# Side-chain replacements in a minibinder against very-long-chain 3-oxoacyl-CoA reductase

The target was very-long-chain 3-oxoacyl-CoA reductase from Pentapetalae, possibly a single domain of it.

Target sequence: MWFICWKGPSGFSASSTAQQVTHGIDGTSLTAIITGASSGLGLETTRILAFRGVHVVMAVRNVKNCIDIKESILKEIPAAKIDVFELDLSSLASVRKFAADFNSSGLPLNILINNAGLMATPFMLSQDNIELQFATNHLGHFLLTNLLLETMKKL

Starting minibinder: HHHDRLDVKIRPVRGGGVVVEVASNNNPRSAILVPLVAFLALAAVVNRRYLSRPRRSLRRSLRRLRRRARDDPRLRRFVRDMREVVDDRYAS

Here is the predicted structure of the unmutated complex.
């Protein structure tokens, strides 16, 4: 297990820099699940992985909104392989259903990105609600990872 | 002074896959770094030796990108900025 930590002012040059850094990496045989994929870091991760041929499963709470986002990505990247599955990390029943549906799909799983959290939340109602949301998402990601581990090990 | 923070934890799984955990207080402008780190981790999935020492492996990958980026000013700028990140210059 290893870590990469970024601290300091955000240095960035848009999607063109991300495309240049990933140049020559062919992901066409790979499948990724990304939680929180409809906005922020999850959306940008989806776009870059899809650009490099990765089959991305966008795991999101609002499927209807995310289908619109998928269609927008497909206009930019017509060859992209994107699926949208419903996932509510605050509902362990939803996590179990998502994992069961994915495991029964027969798709491989090379990359699991546990990204959903409070980092893109437009509302901060109270500190107690924020701490509960972080704890719930952490528990949801823990269960999700454990339910997907056997599929990931079959590679 | 800490303005933005992005923590990426990459955990290898037996069979060659990776689990990536993201913890961030970043605004959307920092979103580019996670895709780039995830894709470098993907390259490391193909070659497992990159996963045993993630900071050293990332430094090695950035050196290789610098050599390929000799004639590309956007890649040179990215490598410079990312080397500052990897070197942990900003004290917490």
């Amino acid at each position: 297990m290893w870590f990469i930590c970024w601290k300091g002012p955000s240095g960035f040059s848009a999607s063109s820099t991300a495309q240049q850094v990933t140049h020559g990496i062919d992901g066409t045989s790979l499948t990724a699940i990304i939680t929180g994929a409809s906005s922020g870091l999850g959306l940008e991760t989806t776009r870059i992985l899809a650009f490099r041929g990765v089959h991305v499963v966008m795991a999101v709470r609002n499927v209807k909104n995310c289908i619109d986002i998928k269609e927008s990505i497909l206009k930019e990247i017509p060859a992209a392989k994107i699926d949208v599955f419903e996932l509510d990390l605050s509902s362990l029943a939803s996590v179990r259903k998502f994992a069961a549906d994915f495991n029964s799909s027969g798709l491989p799983l090379n990359i699991l990105i546990n990204n959903a959290g409070l980092m893109a939340t437009p509302f901060m109602l109270s500190q107690d609600n924020i701490e509960l949301q972080f704890a719930t998402n952490h528990l949801g990601h823990f269960l999700l990872t454990n339910l997907l581990l056997e599929t990931m090990k079959k590679l | 002074h800490h303005h933005d923070r992005l923590d990426v934890k990459i955990r290898p799984v037996r069979g060659g896959g990776v689990v990536v955990e993201v913890a961030s207080n970043n605004n959307p402008r920092s979103a580019i770094l996670v895709p780039l780190v995830a894709f470098l981790a993907l390259a490391a999935v193909v070659n497992r030796r990159y996963l045993s020492r993630p900071r050293r492996s990332l430094r090695r990958s950035l050196r290789r990108l610098r050599r390929r980026a000799r004639d590309d000013p956007r890649l040179r700028r990215f490598v410079r900025d990312m080397r500052e990140v990897v070197d942990d210059r900003y004290a917490s």

All structures and outcomes here were predicted by computation, and none was checked at the bench.

Step 1. L51V with P54R versus the starting baseline: weaker predicted binding. Binder L51 in helix 2 and P54 in helix 3 had both rested against target W2, and neither new side chain held a contact. The binder shifted, its I10 also left that tryptophan, and its L6 and L75 came off target W6 and Q20. A shorter side chain and a charged one probably made a poorer nonpolar seat for the indole ring. The pair was dropped.

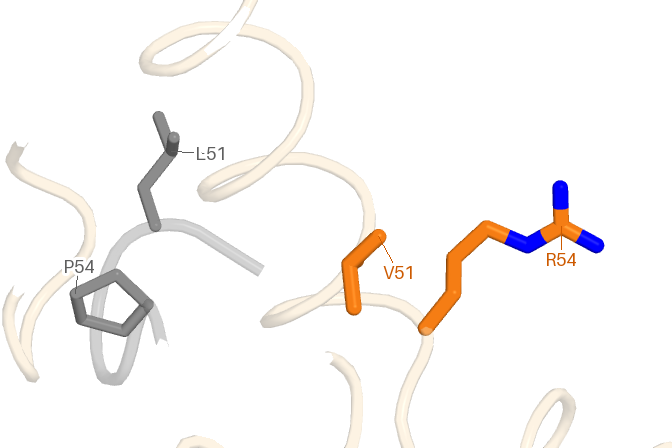
L51V and P54R with the old binder overlaid on the new pose, old side chains gray and new ones orange; target residues, blue in close-ups, are too distant to appear. Here and below, any dashes link polar atoms that lie close in one sampled model; the text counts only contacts that most of the models share.

Step 2. With L42E, R68M and F78H, predicted binding went down. Binder L42 in helix 1 had lain against target I25, and binder F78 in helix 4 against target T17 and V21, while R68 in helix 3 only grazed target V21 and H23. All three positions lost contact and the binder moved. Putting polar groups against a largely nonpolar patch was the likely cost, and the baseline stood.

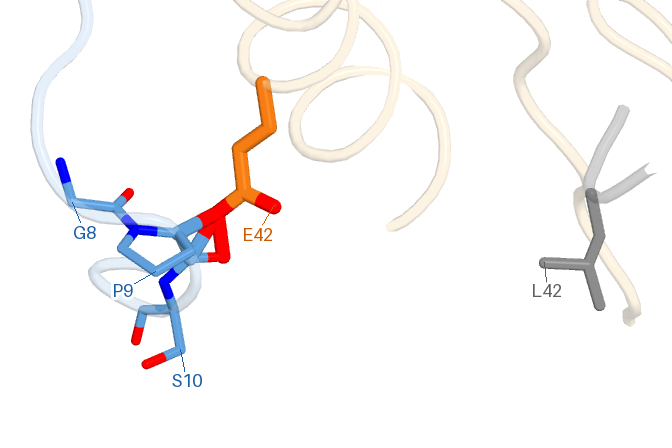
L42E with target G8, P9 and S10, the old binder overlaid on the new pose.

Step 3. The V20P, E21T and L42V variant was predicted to perform far worse than the baseline, and was discarded. It could not be placed reliably on the target. Binder V20 in strand 2 had made backbone hydrogen bonds with target L112 and N114 and leaned on I113. Proline has no amide hydrogen and fits strands poorly, making it my main suspect, although the changes at binder E21, near target N114, and binder L42, on target I25, may have contributed.

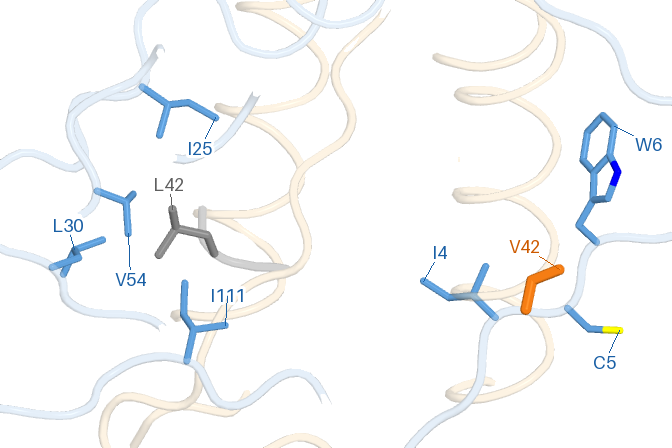
L42V overlaid on the earlier pose, with target residues including I25, L30, V54 and I111.

Step 4. If tested, A31R should come out level with the baseline. This binder loop alanine had no lasting partner. The arginine reached target F12, but binder L6 lost its packing against target W6, so gain and loss may have cancelled. The alanine was kept.

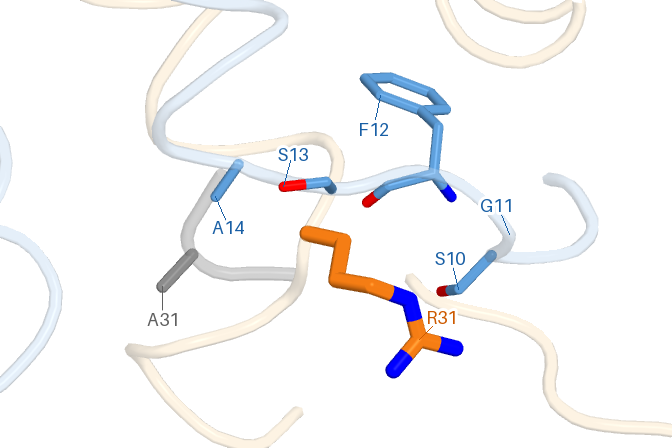
A31R beside target S10 through A14, the old binder overlaid on the new pose.

Step 5. V13P, L42E and L51K versus the baseline: far weaker in the prediction, and not retained. No trustworthy binding arrangement emerged. Binder V13 in strand 1 had sat against target L149 and M152, while the two leucines covered target I25 and W2. Exchanging these nonpolar anchors for a proline and two charges plausibly disrupted several sites at once.

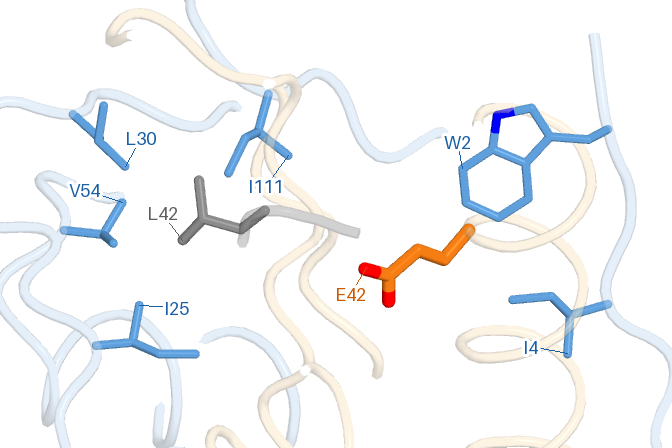
L42E overlaid on the earlier pose, with target residues including I25, L30 and V54.

Step 6. With V34A, predicted binding went up, and this became the baseline. In binder helix 1, the valine had contacted target L41, whereas the alanine settled against target E44 and T45. Binder A38, a turn along, picked up target L49, and binder H3 and R5 reached target G8 and M119. I would infer that the smaller side chain, which also favors a helix, let the two helices fit more closely.

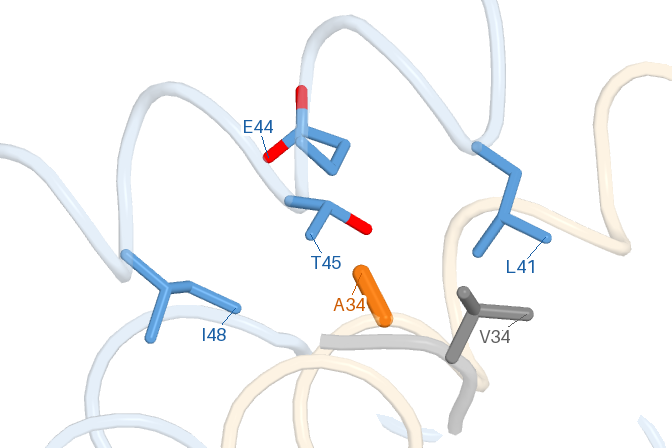
V34A with target L41, E44, T45 and I48.

Step 7. The N26E and A31R variant performed on par with the baseline in the prediction. Binder loop position 26 stayed clear of the target, and the arginine lay against target G40 and E44 just as the alanine now did, with no evident benefit from its charge. Binder L58 lost target I4. Neither replacement was adopted here.

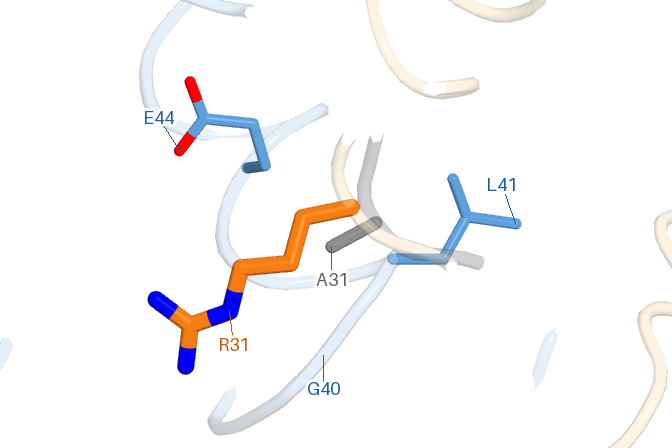
A31R with target G40, L41 and E44.

Step 8. In a test, R11K with E21G would be expected to finish level with the baseline. Binder R11 in strand 1 had only brushed target T145, and lysine gave that up; position 21 in strand 2 remained marginally near target N114. Both side chains seemed dispensable. Binder P35, V45 and L58 also lost contacts without apparent cost, and the baseline was unchanged.

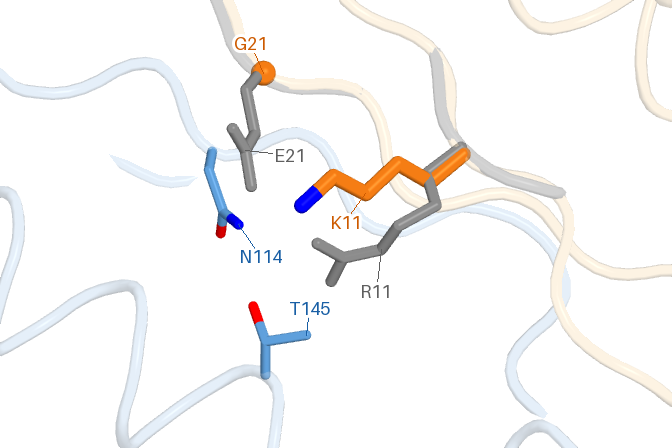
R11K and E21G with target N114 and T145.

Step 9. K9E, R14P and N25E versus the baseline: equivalent predicted binding. In binder strand 1, E9 kept only a trace of the lysine's contact with target M1 and F3. In the binder's loops, P14 settled against target K153, removing a positive charge near that lysine, and E25 lost a faint contact with target M119. Binder E21 gained a hydrogen bond to target N114. These effects may have offset one another, and the set was not kept.

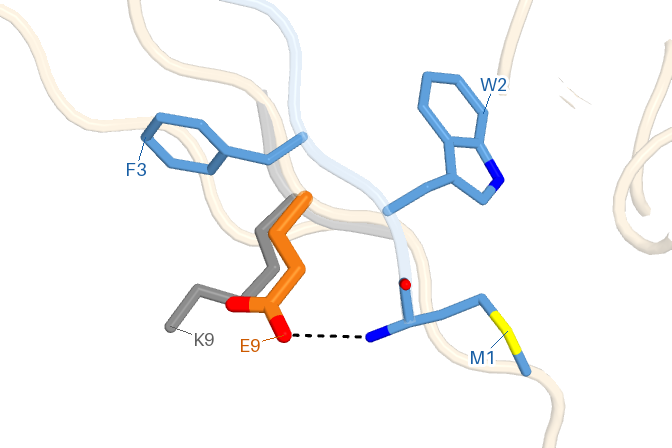
K9E with target M1, W2 and F3.

Step 10. With A31R alone, now on the V34A background, predicted binding stayed put. The binder shifted, and its position 31 exchanged target G40 and E44 for W6 and A14. Binder A23 gained target A120, while binder D4 lost its backbone bond to target G8. The arginine had found different neighbors each time without an advantage, suggesting that it had no specific site to fill. Alanine stayed.

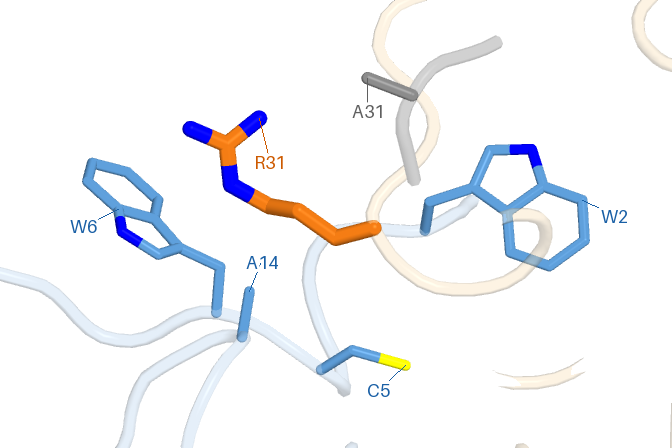
A31R with target W2, C5, W6 and A14, the old binder overlaid on the new pose.

Step 11. The I10S, G16W and M82W variant was computed to perform far worse than the baseline, and was set aside. Its placement on the target was unreliable. Binder I10 in strand 1 had held target W2 through both backbone and side chain, G16 in strand 2 had skimmed target L155, and M82 in helix 4 had met target W6. Serine would remove nonpolar surface and either tryptophan could crowd its site, but these effects could not be separated.

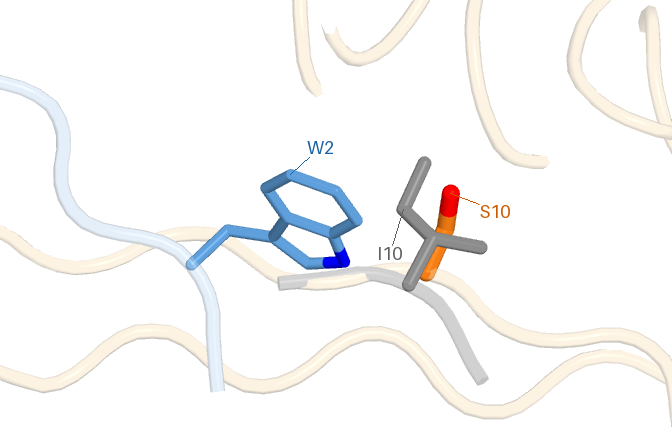
I10S with target W2.

Step 12. If tested together, G15T, L42V and V46L should come out behind the baseline. Binder loop residue T15 gained hydrogen bonds to the backbone of target M152 and K153, and L46 in helix 1 remained peripheral. However, binder L42 had spanned target T22, I25, L49 and R52, and valine reached only I25. That lost reach probably outweighed the new bonds, consistent with the decline of every variant lacking L42, although it was never replaced alone. The baseline held.

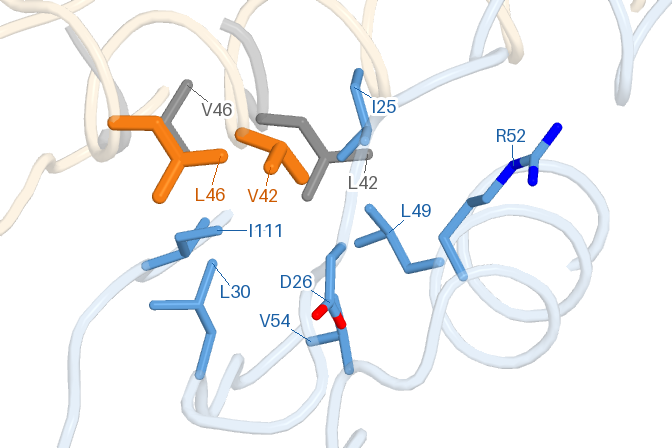
L42V and V46L with target residues including I25, D26, L30, L49 and R52.

Step 13. N26E, S61F and R68A versus the baseline: stronger predicted binding, and all three were carried forward. In binder helix 3, F61 lay against target V21, where serine had made no lasting contact. Binder A68 gave up the arginine's hydrogen bonds to target Q20 and nestled against T17 and Q20, while binder R64 gained a bond to the backbone of target V21. Binder E26 only grazed target L118 and had shown no benefit in step 7, so closer nonpolar packing of helix 3 seemed the likelier cause, though no replacement was isolated.

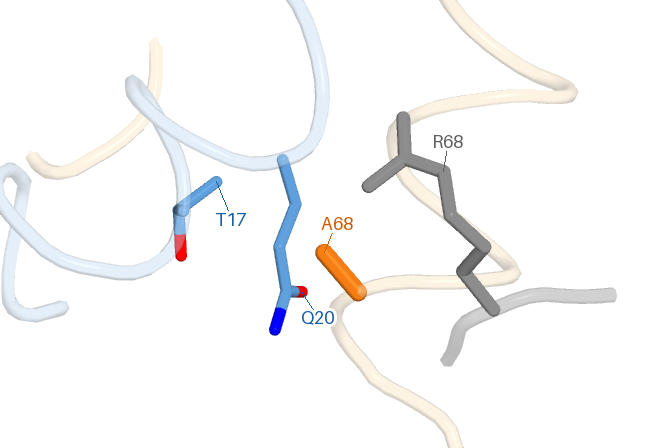
R68A with target T17 and Q20, the old binder overlaid on the new pose.

Step 14. With G17A and I32P, modelled binding rose, giving a new baseline. In binder strand 2, the added methyl of A17 turned glancing approaches to target N110 and M152 into proper packing. Binder I32 had scarcely reached target W6, whereas P32 sat against target F12 and A14. Binder H2 also gained a backbone bond to target S10. Proline probably suited this site at the start of helix 1, where no amide hydrogen is needed, but either replacement could have supplied the gain.

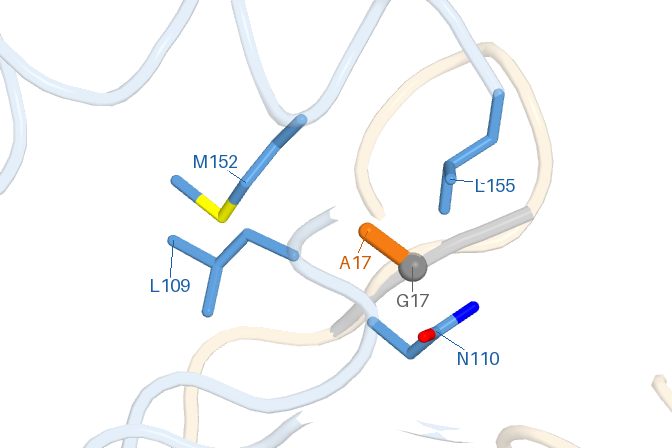
G17A with target L109, N110, M152 and L155.

Step 15. The A23I variant was predicted to perform worse than the baseline. Binder A23 in strand 2 had fitted against target M119, and isoleucine lost that contact despite its size. Binder H2 and D4 also lost their backbone bonds to target S10 and G8. The branched side chain was perhaps too bulky, disturbing the neighboring strand as well, and it was not kept.

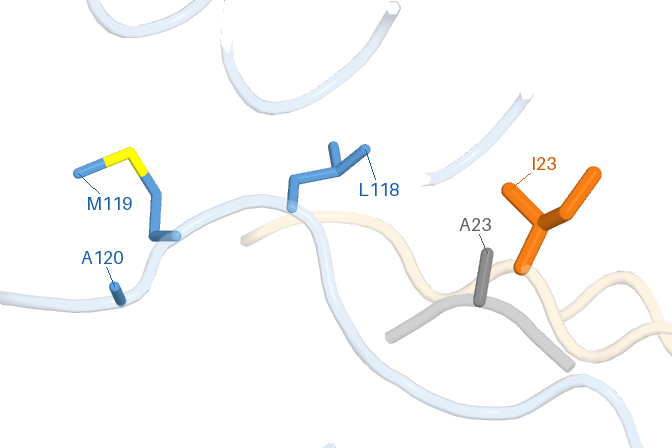
A23I with target L118, M119 and A120.

Step 16. Put to a test, R64K should fall behind the baseline. Binder R64 in helix 3 had hydrogen-bonded to the backbone of target V21 and H23. Lysine kept the charge and the packing against V21 but made neither bond, which suggested that the reach and multiple donors of the guanidinium group mattered. Arginine was retained.

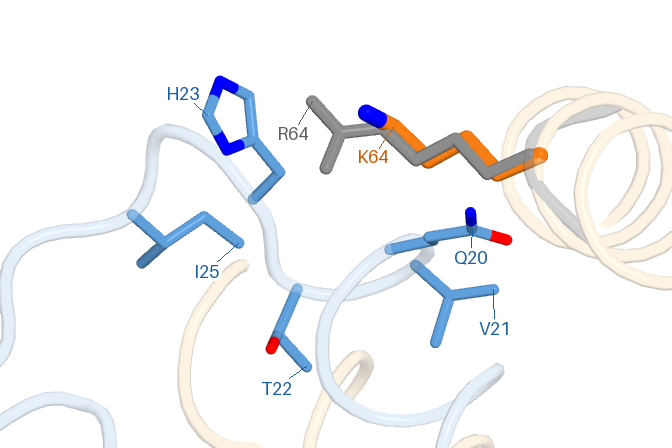
R64K with target Q20, V21, T22, H23 and I25.

Step 17. E21N, S24A and D71G versus the baseline: weaker predicted binding, so the set was dropped. In binder strand 2, N21 gained a hydrogen bond to target N114, and A24 traded faint contacts with target L118 and M119 for one with L41. Binder loop position 71 stayed off the interface. Farther away, binder H2, R5 and S30 lost interactions with target S10, K7 and F12. Those losses may have mattered, but the local contacts did not explain the decline.

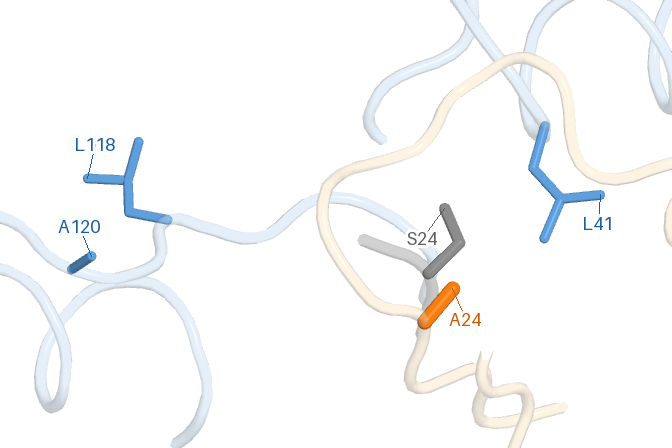
S24A with target L41, L118 and A120.

The best design was that of step 14, carrying G17A, N26E, I32P, V34A, S61F and R68A. It was predicted to bind far better than the start, with a confidently modelled interface.

Final sequence: HHHDRLDVKIRPVRGGAVVVEVASNENPRSAPLAPLVAFLALAAVVNRRYLSRPRRSLRRFLRRLRRAARDDPRLRRFVRDMREVVDDRYAS

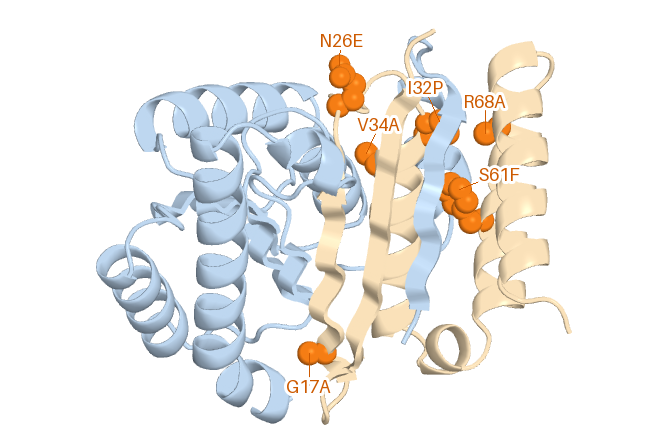
The whole final complex, with the target pale blue, the binder pale orange and side chains that differ from the start as orange spheres.

The predictions favored a binder that paired backbones with the target in two places: binder H2, D4, L6, V8 and I10 along target S10 back to W2, and binder V18, V20 and V22 along target N110 to N114. Around these strands they favored nonpolar side chains, with binder I10 and P54 on target W2, binder V13 on target L149 and M152, and binder L42 reaching target I25 and L49. The target helix bearing T17, Q20 and V21 was best matched by an aromatic residue at binder position 61, leucine at 65, alanine at 68, and an arginine at 64 bonding to the target backbone.

Small side chains were preferred at close approaches, most clearly alanine at binder positions 23 and 34, while binder A17 and P32 helped as a pair. Binder positions 9, 11, 14, 25 and 31 tolerated the changes tried without net gain. The predictions argued against isoleucine at binder position 23 and lysine at 64 and, on the less direct evidence of combined replacements, against proline within the pairing strands and against shortening the nonpolar anchors or making them polar.